# Editing a minibinder against tRNA(adenine(34)) deaminase

The target is tRNA(adenine(34)) deaminase from saccharomyceta.

Target sequence: MSIKDTGSDHFKHMQEALEMATRHAEFLAIDEALKDQDSNNDVISECDLYVTVEPCVMCASALRQLRIRRVFFGCANDRFGGCGSVLWINQGPGPDPEYKCYPGFYREEAIMLLRKFYVQENEKAPVPHTKKVRELKYNIETMSYKHYVQSLEEFIQVYGKENKEIYINS

Starting minibinder: DYLVPAVILINEKNVLFISPTVAPDGSVIVNFRGDADSKRFSRKDREAIVEIAREMAEQLIEQR

All structures and effects on binding described here come from a prediction model, and none from an experiment.

## Round 1: I10V/R43L

We begin with I10V/R43L, and predicted affinity is about the same. On the binder's first strand, valine still meets the target's H13 and Y50 and keeps the backbone hydrogen bond to D48, so isoleucine's extra carbon seems dispensable. Binder position 43, in the helix, only grazes the target as either arginine or leucine. The starting sequence remains our working design.

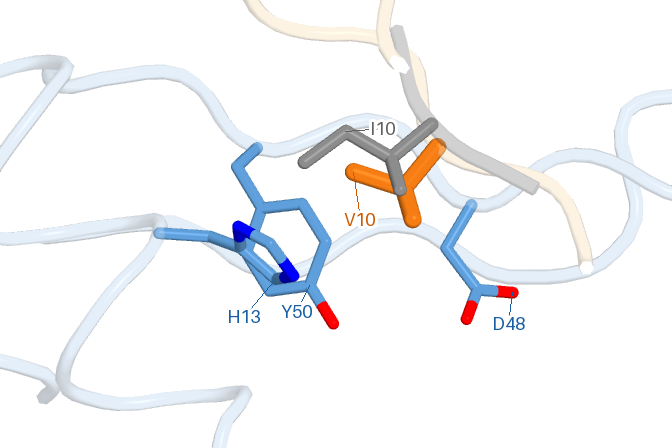
I10V beside the target's H13, D48 and Y50, with the old side chain gray, the new one orange and target residues blue. In every panel, a dashed line is a polar contact in that particular model; the discussion ignores those that don't recur across predictions.

## Round 2: S38Y/Q63M

With S38Y/Q63M, the binder is predicted to bind more tightly. In a binder loop, S38 has no lasting contact, whereas tyrosine reaches the target's L28, A33 and D36 and hydrogen-bonds to D36. Near the end of the binder's helix, methionine gives up glutamine's hydrogen bond to the target's Y118 but still lies against R79, F80 and Y118, plausible company for a flexible, nonpolar chain. Either edit could be responsible, and both enter the working design.

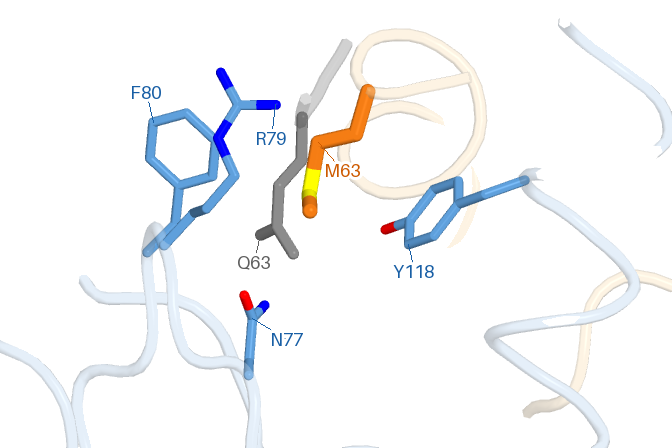
Q63M among the target's N77, R79, F80 and Y118.

## Round 3: L9F/R33Q

Next comes L9F/R33Q, which draws level in the prediction. Phenylalanine on the binder's first strand keeps leucine's contact with the target's H13 and adds Y50, including a backbone hydrogen bond. On the third strand, glutamine rests against the target's F27 just as arginine does. The added contacts bring no net benefit, and we keep neither edit.

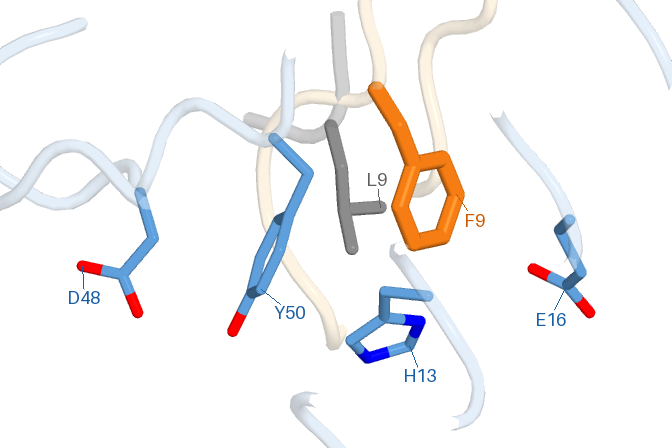
L9F with the target's H13, E16, D48 and Y50.

## Round 4: F41R/M63W

F41R/M63W underperforms by a wide margin in silico. Beforehand, the binder's loop residue F41 sits against the target's D42, V43 and C47, and the binder's M63 against R79, F80 and Y118. Afterward, the model cannot place the binder with confidence, so we have no new contacts to read. Charge on a largely nonpolar patch could be the trouble, as could a bulky ring replacing a pliable chain. The working design stands.

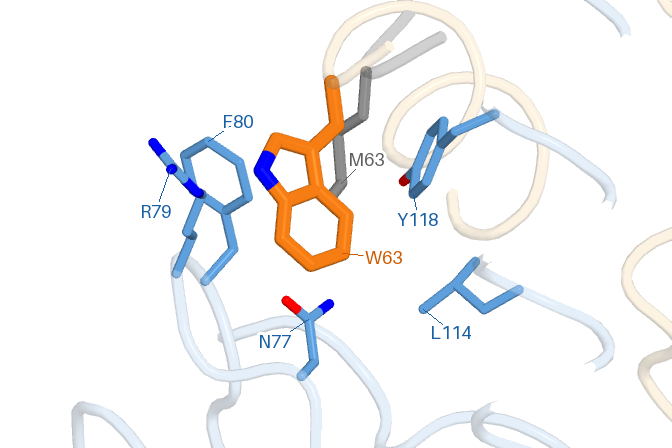
M63W and the target's N77, R79, F80, L114 and Y118.

## Round 5: I10A/F32M

For I10A/F32M, predicted affinity hardly moves. Alanine touches the target's H13 and Y50 where isoleucine now touches C47, and the backbone bond to D48 survives. On the binder's third strand, methionine reproduces phenylalanine's contacts with the target's I30 and A33 and its backbone bond to L28. Strand pairing may matter more here than side-chain size. Neither edit is carried forward.

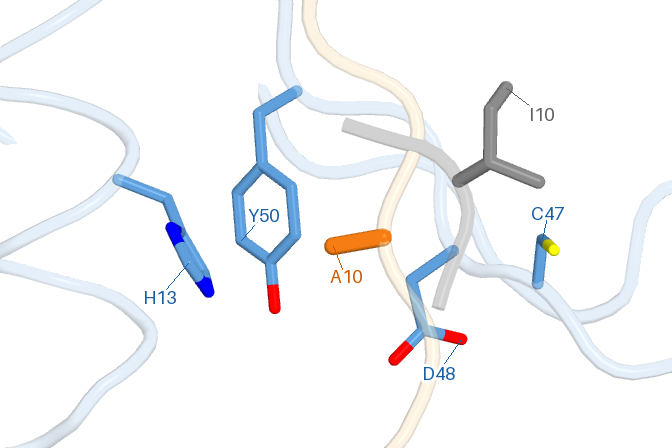
I10A near the target's H13, C47, D48 and Y50.

## Round 6: I8L/V30L

I8L/V30L comes out neither ahead nor behind in the prediction. Both binder strand positions go from glancing to firmer contact: L8 meets the target's H13 and Y50, with a backbone bond to Y50, and L30 reaches the target's I30. Elsewhere, though, the binder's K39 loses its salt bridge to the target's D36. Gains and losses may cancel, and the working design is unchanged.

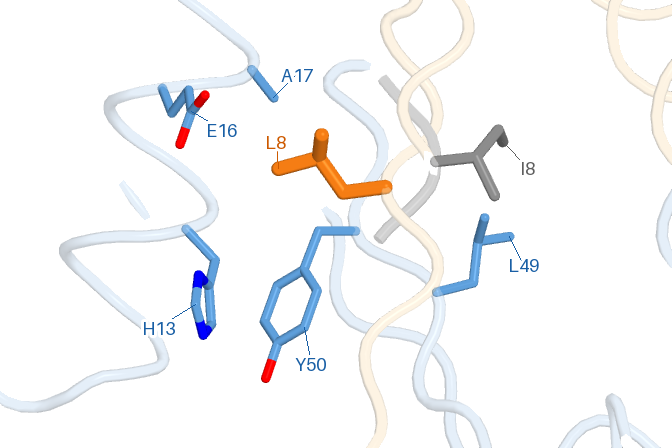
I8L alongside the target's H13, E16, A17, L49 and Y50.

## Round 7: D45F/R46H

The helix edits D45F/R46H give a binder that is predicted to bind more weakly. Phenylalanine simply takes over aspartate's contact with the target's I44. The binder's R46 donates hydrogen bonds to the backbone of the target's A33 and D36, while the shorter histidine only leans on L34. The binder's Y38 and K39 also lose interactions with that D36. Arginine's reach probably helps hold this region together, though the edits are not tested separately. We drop both.

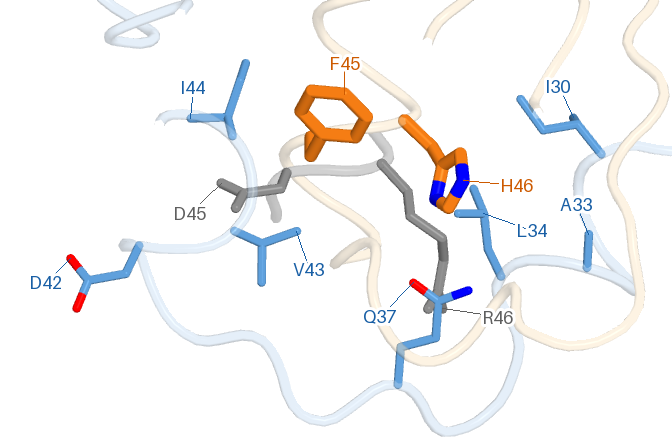
R46H and D45F with the target's I30, A33, L34, Q37, D42, V43 and I44.

## Round 8: V7I/I10T

Back on the first strand, V7I/I10T outperforms the working design in silico. The binder's V7 only brushes the target's L49 and Y50, whereas the larger isoleucine settles against L49 and V51. Threonine, a branched residue well suited to strands, exchanges the target's C47 for H13 and Y50 and keeps the D48 backbone bond. The binder's A6 also gains backbone hydrogen bonds with the target's T52.

Since valine and alanine make the same contacts at position 10 without a predicted gain, I7 is the likelier contributor, though that is an inference. We carry both edits forward.

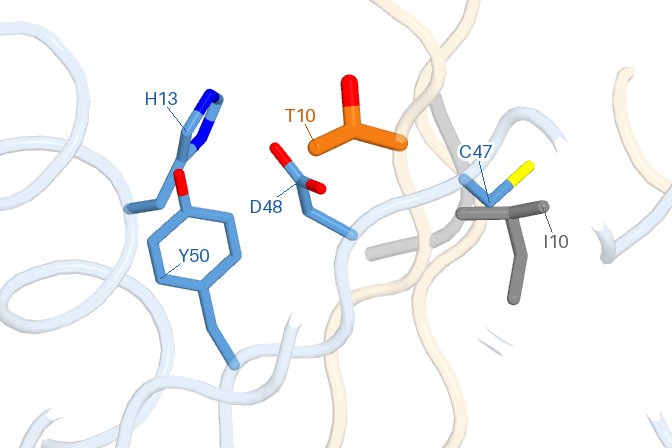
I10T next to the target's H13, C47, D48 and Y50.

## Round 9: L60F/M63Y

With L60F/M63Y, predicted affinity is much lower. In the binder's helix, F60 keeps leucine's contact with the target's V53 and adds L114. But Y63 holds only the target's F80, losing methionine's contacts with R79 and Y118, and the binder's Q59 loses its hydrogen bond to the target's N77. As with tryptophan earlier, a ring at 63 may fit poorly, although F60 could also crowd the site. We set the pair aside.

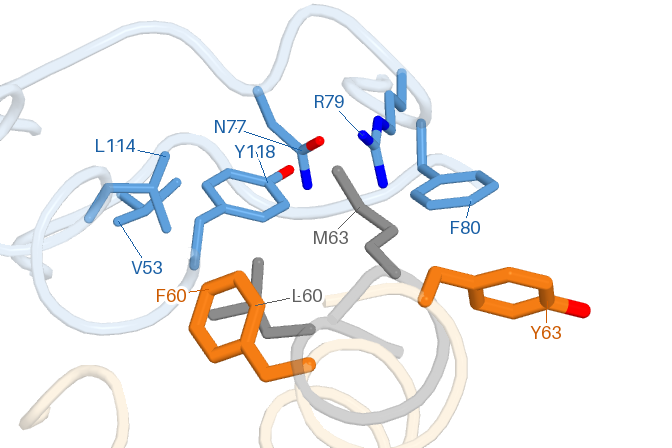
M63Y and L60F among the target's V53, N77, R79, F80, L114 and Y118.

## Round 10: A6E/E47K

A6E/E47K comes out ahead in the prediction. Just before the binder's first strand, glutamate keeps alanine's contacts with the target's A17, M20 and A21 and its backbone bonds to T52. In the helix, K47 lies against the target's L34, which E47 scarcely reaches, and the binder's R46 gains a hydrogen bond to the backbone of the target's Q37. Positive charge may suit this acidic stretch of the target, but neither edit forms a salt bridge, so the contacts explain the gain only partly. Both join the working design.

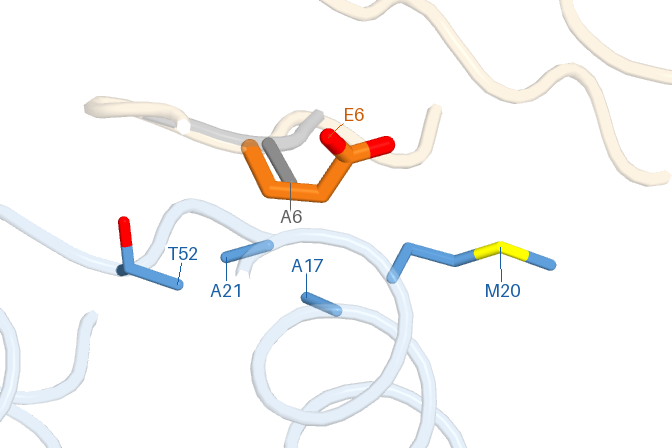
A6E with the target's A17, M20, A21 and T52.

## Round 11: E6G/R40S

E6G/R40S underperforms in silico. Glycine keeps the backbone bonds to the target's T52, but without a side chain it loses A17, M20 and A21. The binder's Y2 also slips from the target's L113 and K116. At binder loop position 40, serine replaces arginine's salt bridge to the target's D42 with a hydrogen bond. Lost packing and extra flexibility at position 6 are plausible causes, though serine may contribute. We keep the working design.

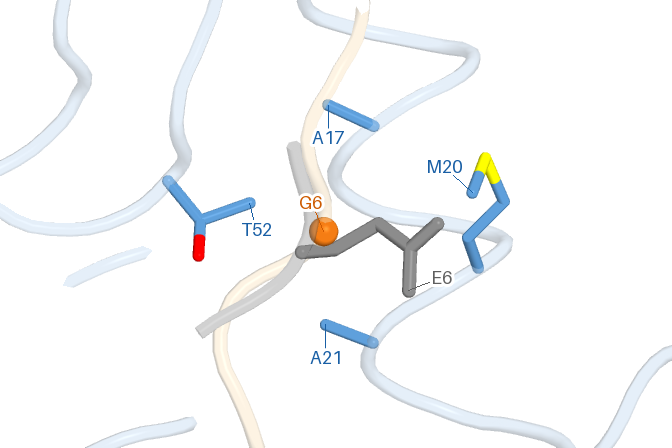
E6G beside the target's A17, M20, A21 and T52.

## Round 12: L3Q/Q59E

Predicted affinity is lower for L3Q/Q59E. Near the binder's N-terminus, L3 nestles against the target's A21 and shares a backbone hydrogen bond with it, while polar glutamine merely skims F117. The binder's Y2 and P5 lose contacts too. In the helix, E59 retains glutamine's contacts with the target's C56, F80 and N77. That points toward a loosened N-terminus, without excluding a cost from the new charge. Neither edit stays.

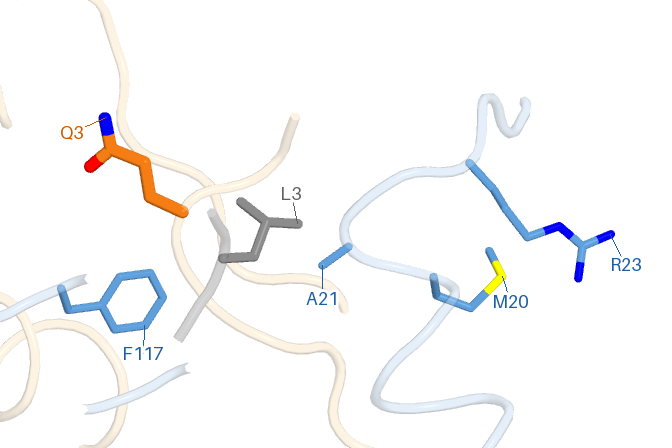
L3Q near the target's M20, A21, R23 and F117.

## Round 13: R43H/R46V

R43H/R46V comes out behind in the prediction. Between them, these binder helix arginines hydrogen-bond to the backbone of the target's A33, D36 and Q37. Histidine and valine both touch the target's L34, and histidine also meets Q37, but those bonds disappear. As in round 7, nonpolar contact seems a poor substitute for a long hydrogen-bond donor. Both arginines stay.

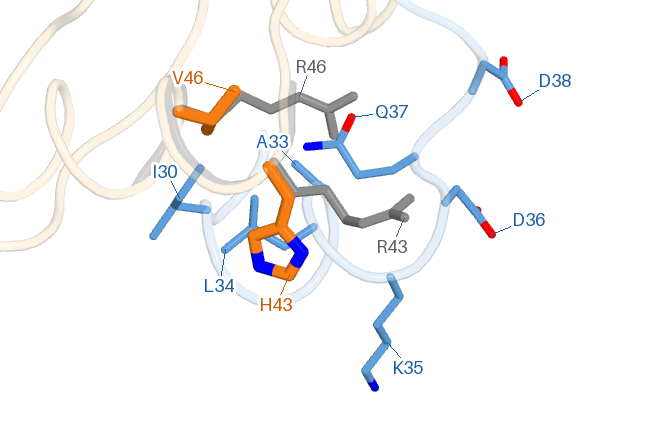
R43H and R46V with the target's I30, A33 and L34 through D38.

## Round 14: R33Q/L60Q

The binder carrying R33Q/L60Q is predicted to bind far more weakly. Q33 touches the target's M20 and F27 but loses arginine's hydrogen bond to the M20 backbone. Q60 hydrogen-bonds to the target's Y118 but gives up leucine's nonpolar contact with V53. Because R33Q is tolerated in round 3, suspicion falls on L60Q, although R33 makes different contacts in that earlier design. We discard both.

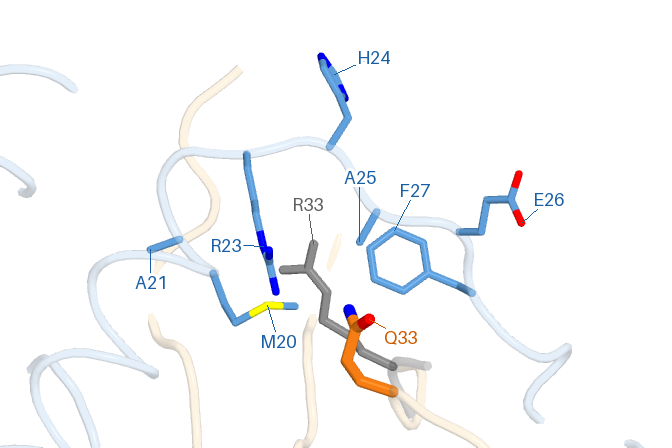
R33Q with the target's M20, A21 and R23 through F27.

## Round 15: Y2L/N11Y

Y2L/N11Y falls far behind in the prediction. The binder's Y2 spans the target's T22, L113 and K116, whereas leucine makes only fleeting contacts nearby. In the loop after the first strand, Y11 trades asparagine's hydrogen bond to the target's D42 for one to E46, and the binder's I7, L9 and E12 all lose contacts. Either end of the strand could be at fault, and the working design stays as it is.

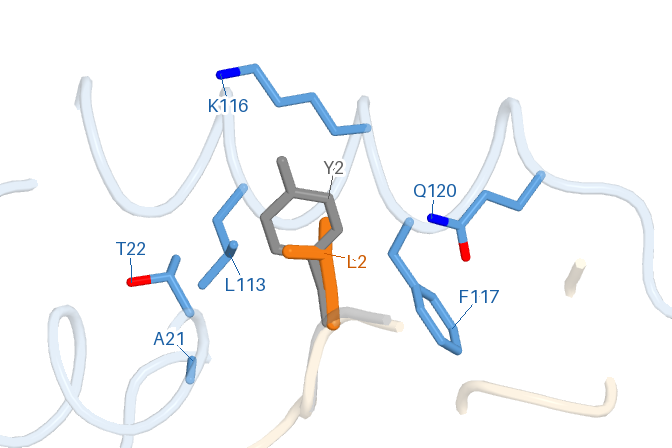
Y2L among the target's A21, T22, L113, K116, F117 and Q120.

## Round 16: F17M/R40A

F17M/R40A performs about as well as the working design in silico. On the binder's second strand, methionine keeps phenylalanine's contact with the target's M20 and loses E16. Alanine gives up arginine's links to the target's N41 and D42, leaving a backbone bond to S39. The binder's N11 and N14 also release D42, so these polar links seem expendable in this combination. We adopt neither edit.

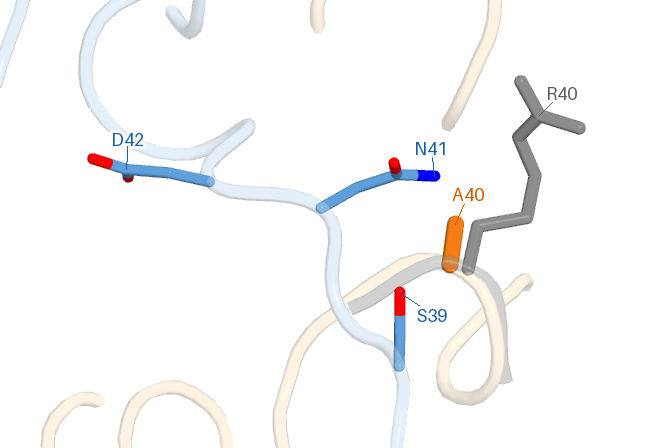
R40A by the target's S39, N41 and D42.

## Round 17: Y2D/D45T

For Y2D/D45T, predicted affinity is far lower. Aspartate touches the target's F117 but abandons tyrosine's contacts with T22, L113 and K116, and the binder's L3 and E6 lose backbone pairing. In the helix, T45 keeps the target's I44 and adds L66 and a hydrogen bond to D42. Together with round 15, this suggests that tyrosine's broad ring anchors the N-terminus, though neither round isolates it. The pair is left out.

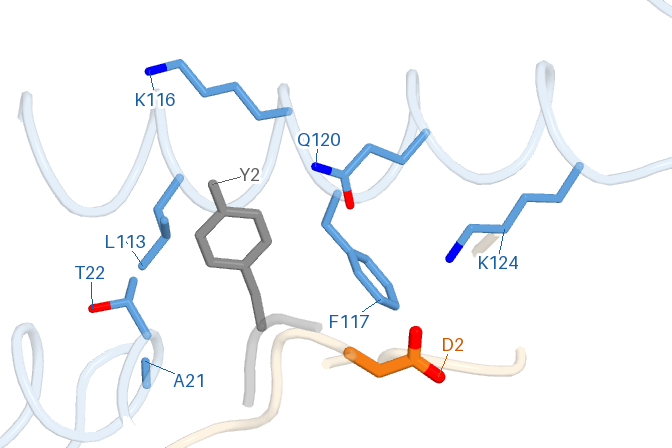
Y2D with the target's A21, T22, L113, K116, F117, Q120 and K124.

## Round 18: N14A/R40S

N14A/R40S strongly underperforms in silico. Both binder loop residues face the target's D42: alanine loses asparagine's hydrogen bond, and serine exchanges arginine's salt bridge for a hydrogen bond. Yet round 16 loses both original interactions at no net cost, so the local contacts do not explain this drop. The binder's L3, P5 and E12 also lose contacts, perhaps reflecting a wider shift. We keep neither edit.

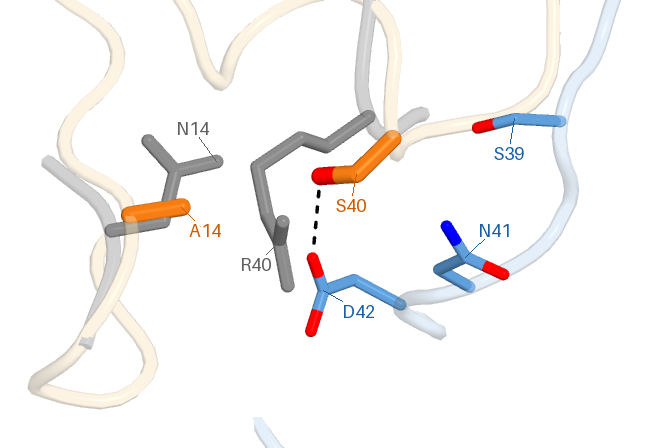
R40S and N14A near the target's S39, N41 and D42.

## The design with S38Y/Q63M, V7I/I10T and A6E/E47K

The best design overall is the one from round 10. It is predicted to bind far more tightly than the starting sequence, and its interface is modelled with confidence.

Final sequence: DYLVPEIILTNEKNVLFISPTVAPDGSVIVNFRGDADYKRFSRKDRKAIVEIAREMAEQLIEMR

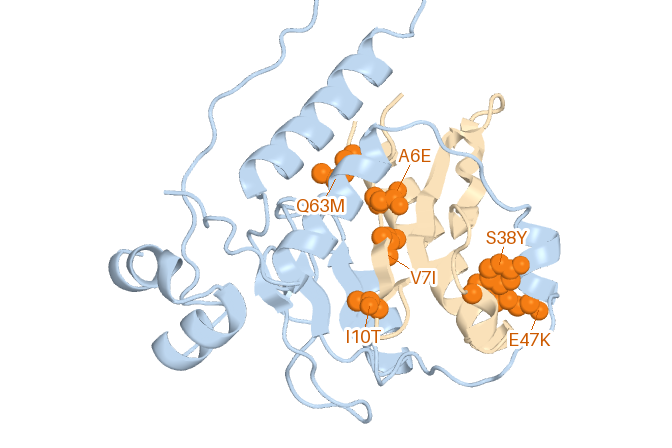
The whole final complex, with the target pale blue, the binder pale orange and side chains that differ from the start as orange spheres.

So what does this target want? Because the edits come in pairs, each preference is an inference. The predictions favor a binder whose residues 6, 8 and 10 pair through their backbones with the target's T52, Y50 and D48. They favor isoleucine at binder position 7 against the target's L49 and V51, and a side chain at 6 to meet A17, M20 and A21, while position 10 accepts several sizes. At the binder's N-terminus, they favor an aromatic Y2 and a nonpolar L3.

Around the target's A33 to Q37, the predictions favor tyrosine at binder position 38 and long, basic side chains at 43, 46 and 47, especially an R46 that reaches the target's backbone. They also favor keeping the binder's F41 by the target's C47, leucine at 60 against V53, and flexible methionine at 63 against R79, F80 and Y118.

The changes to avoid, going by the predictions, are smaller residues at binder positions 2 and 46, glycine at 6, glutamine at 3 or 60, arginine at 41, and aromatic rings at 60 or 63. Tyrosine at 11, alanine at 14 and serine at 40 also call for caution, since they appear only in designs with lower predicted affinity.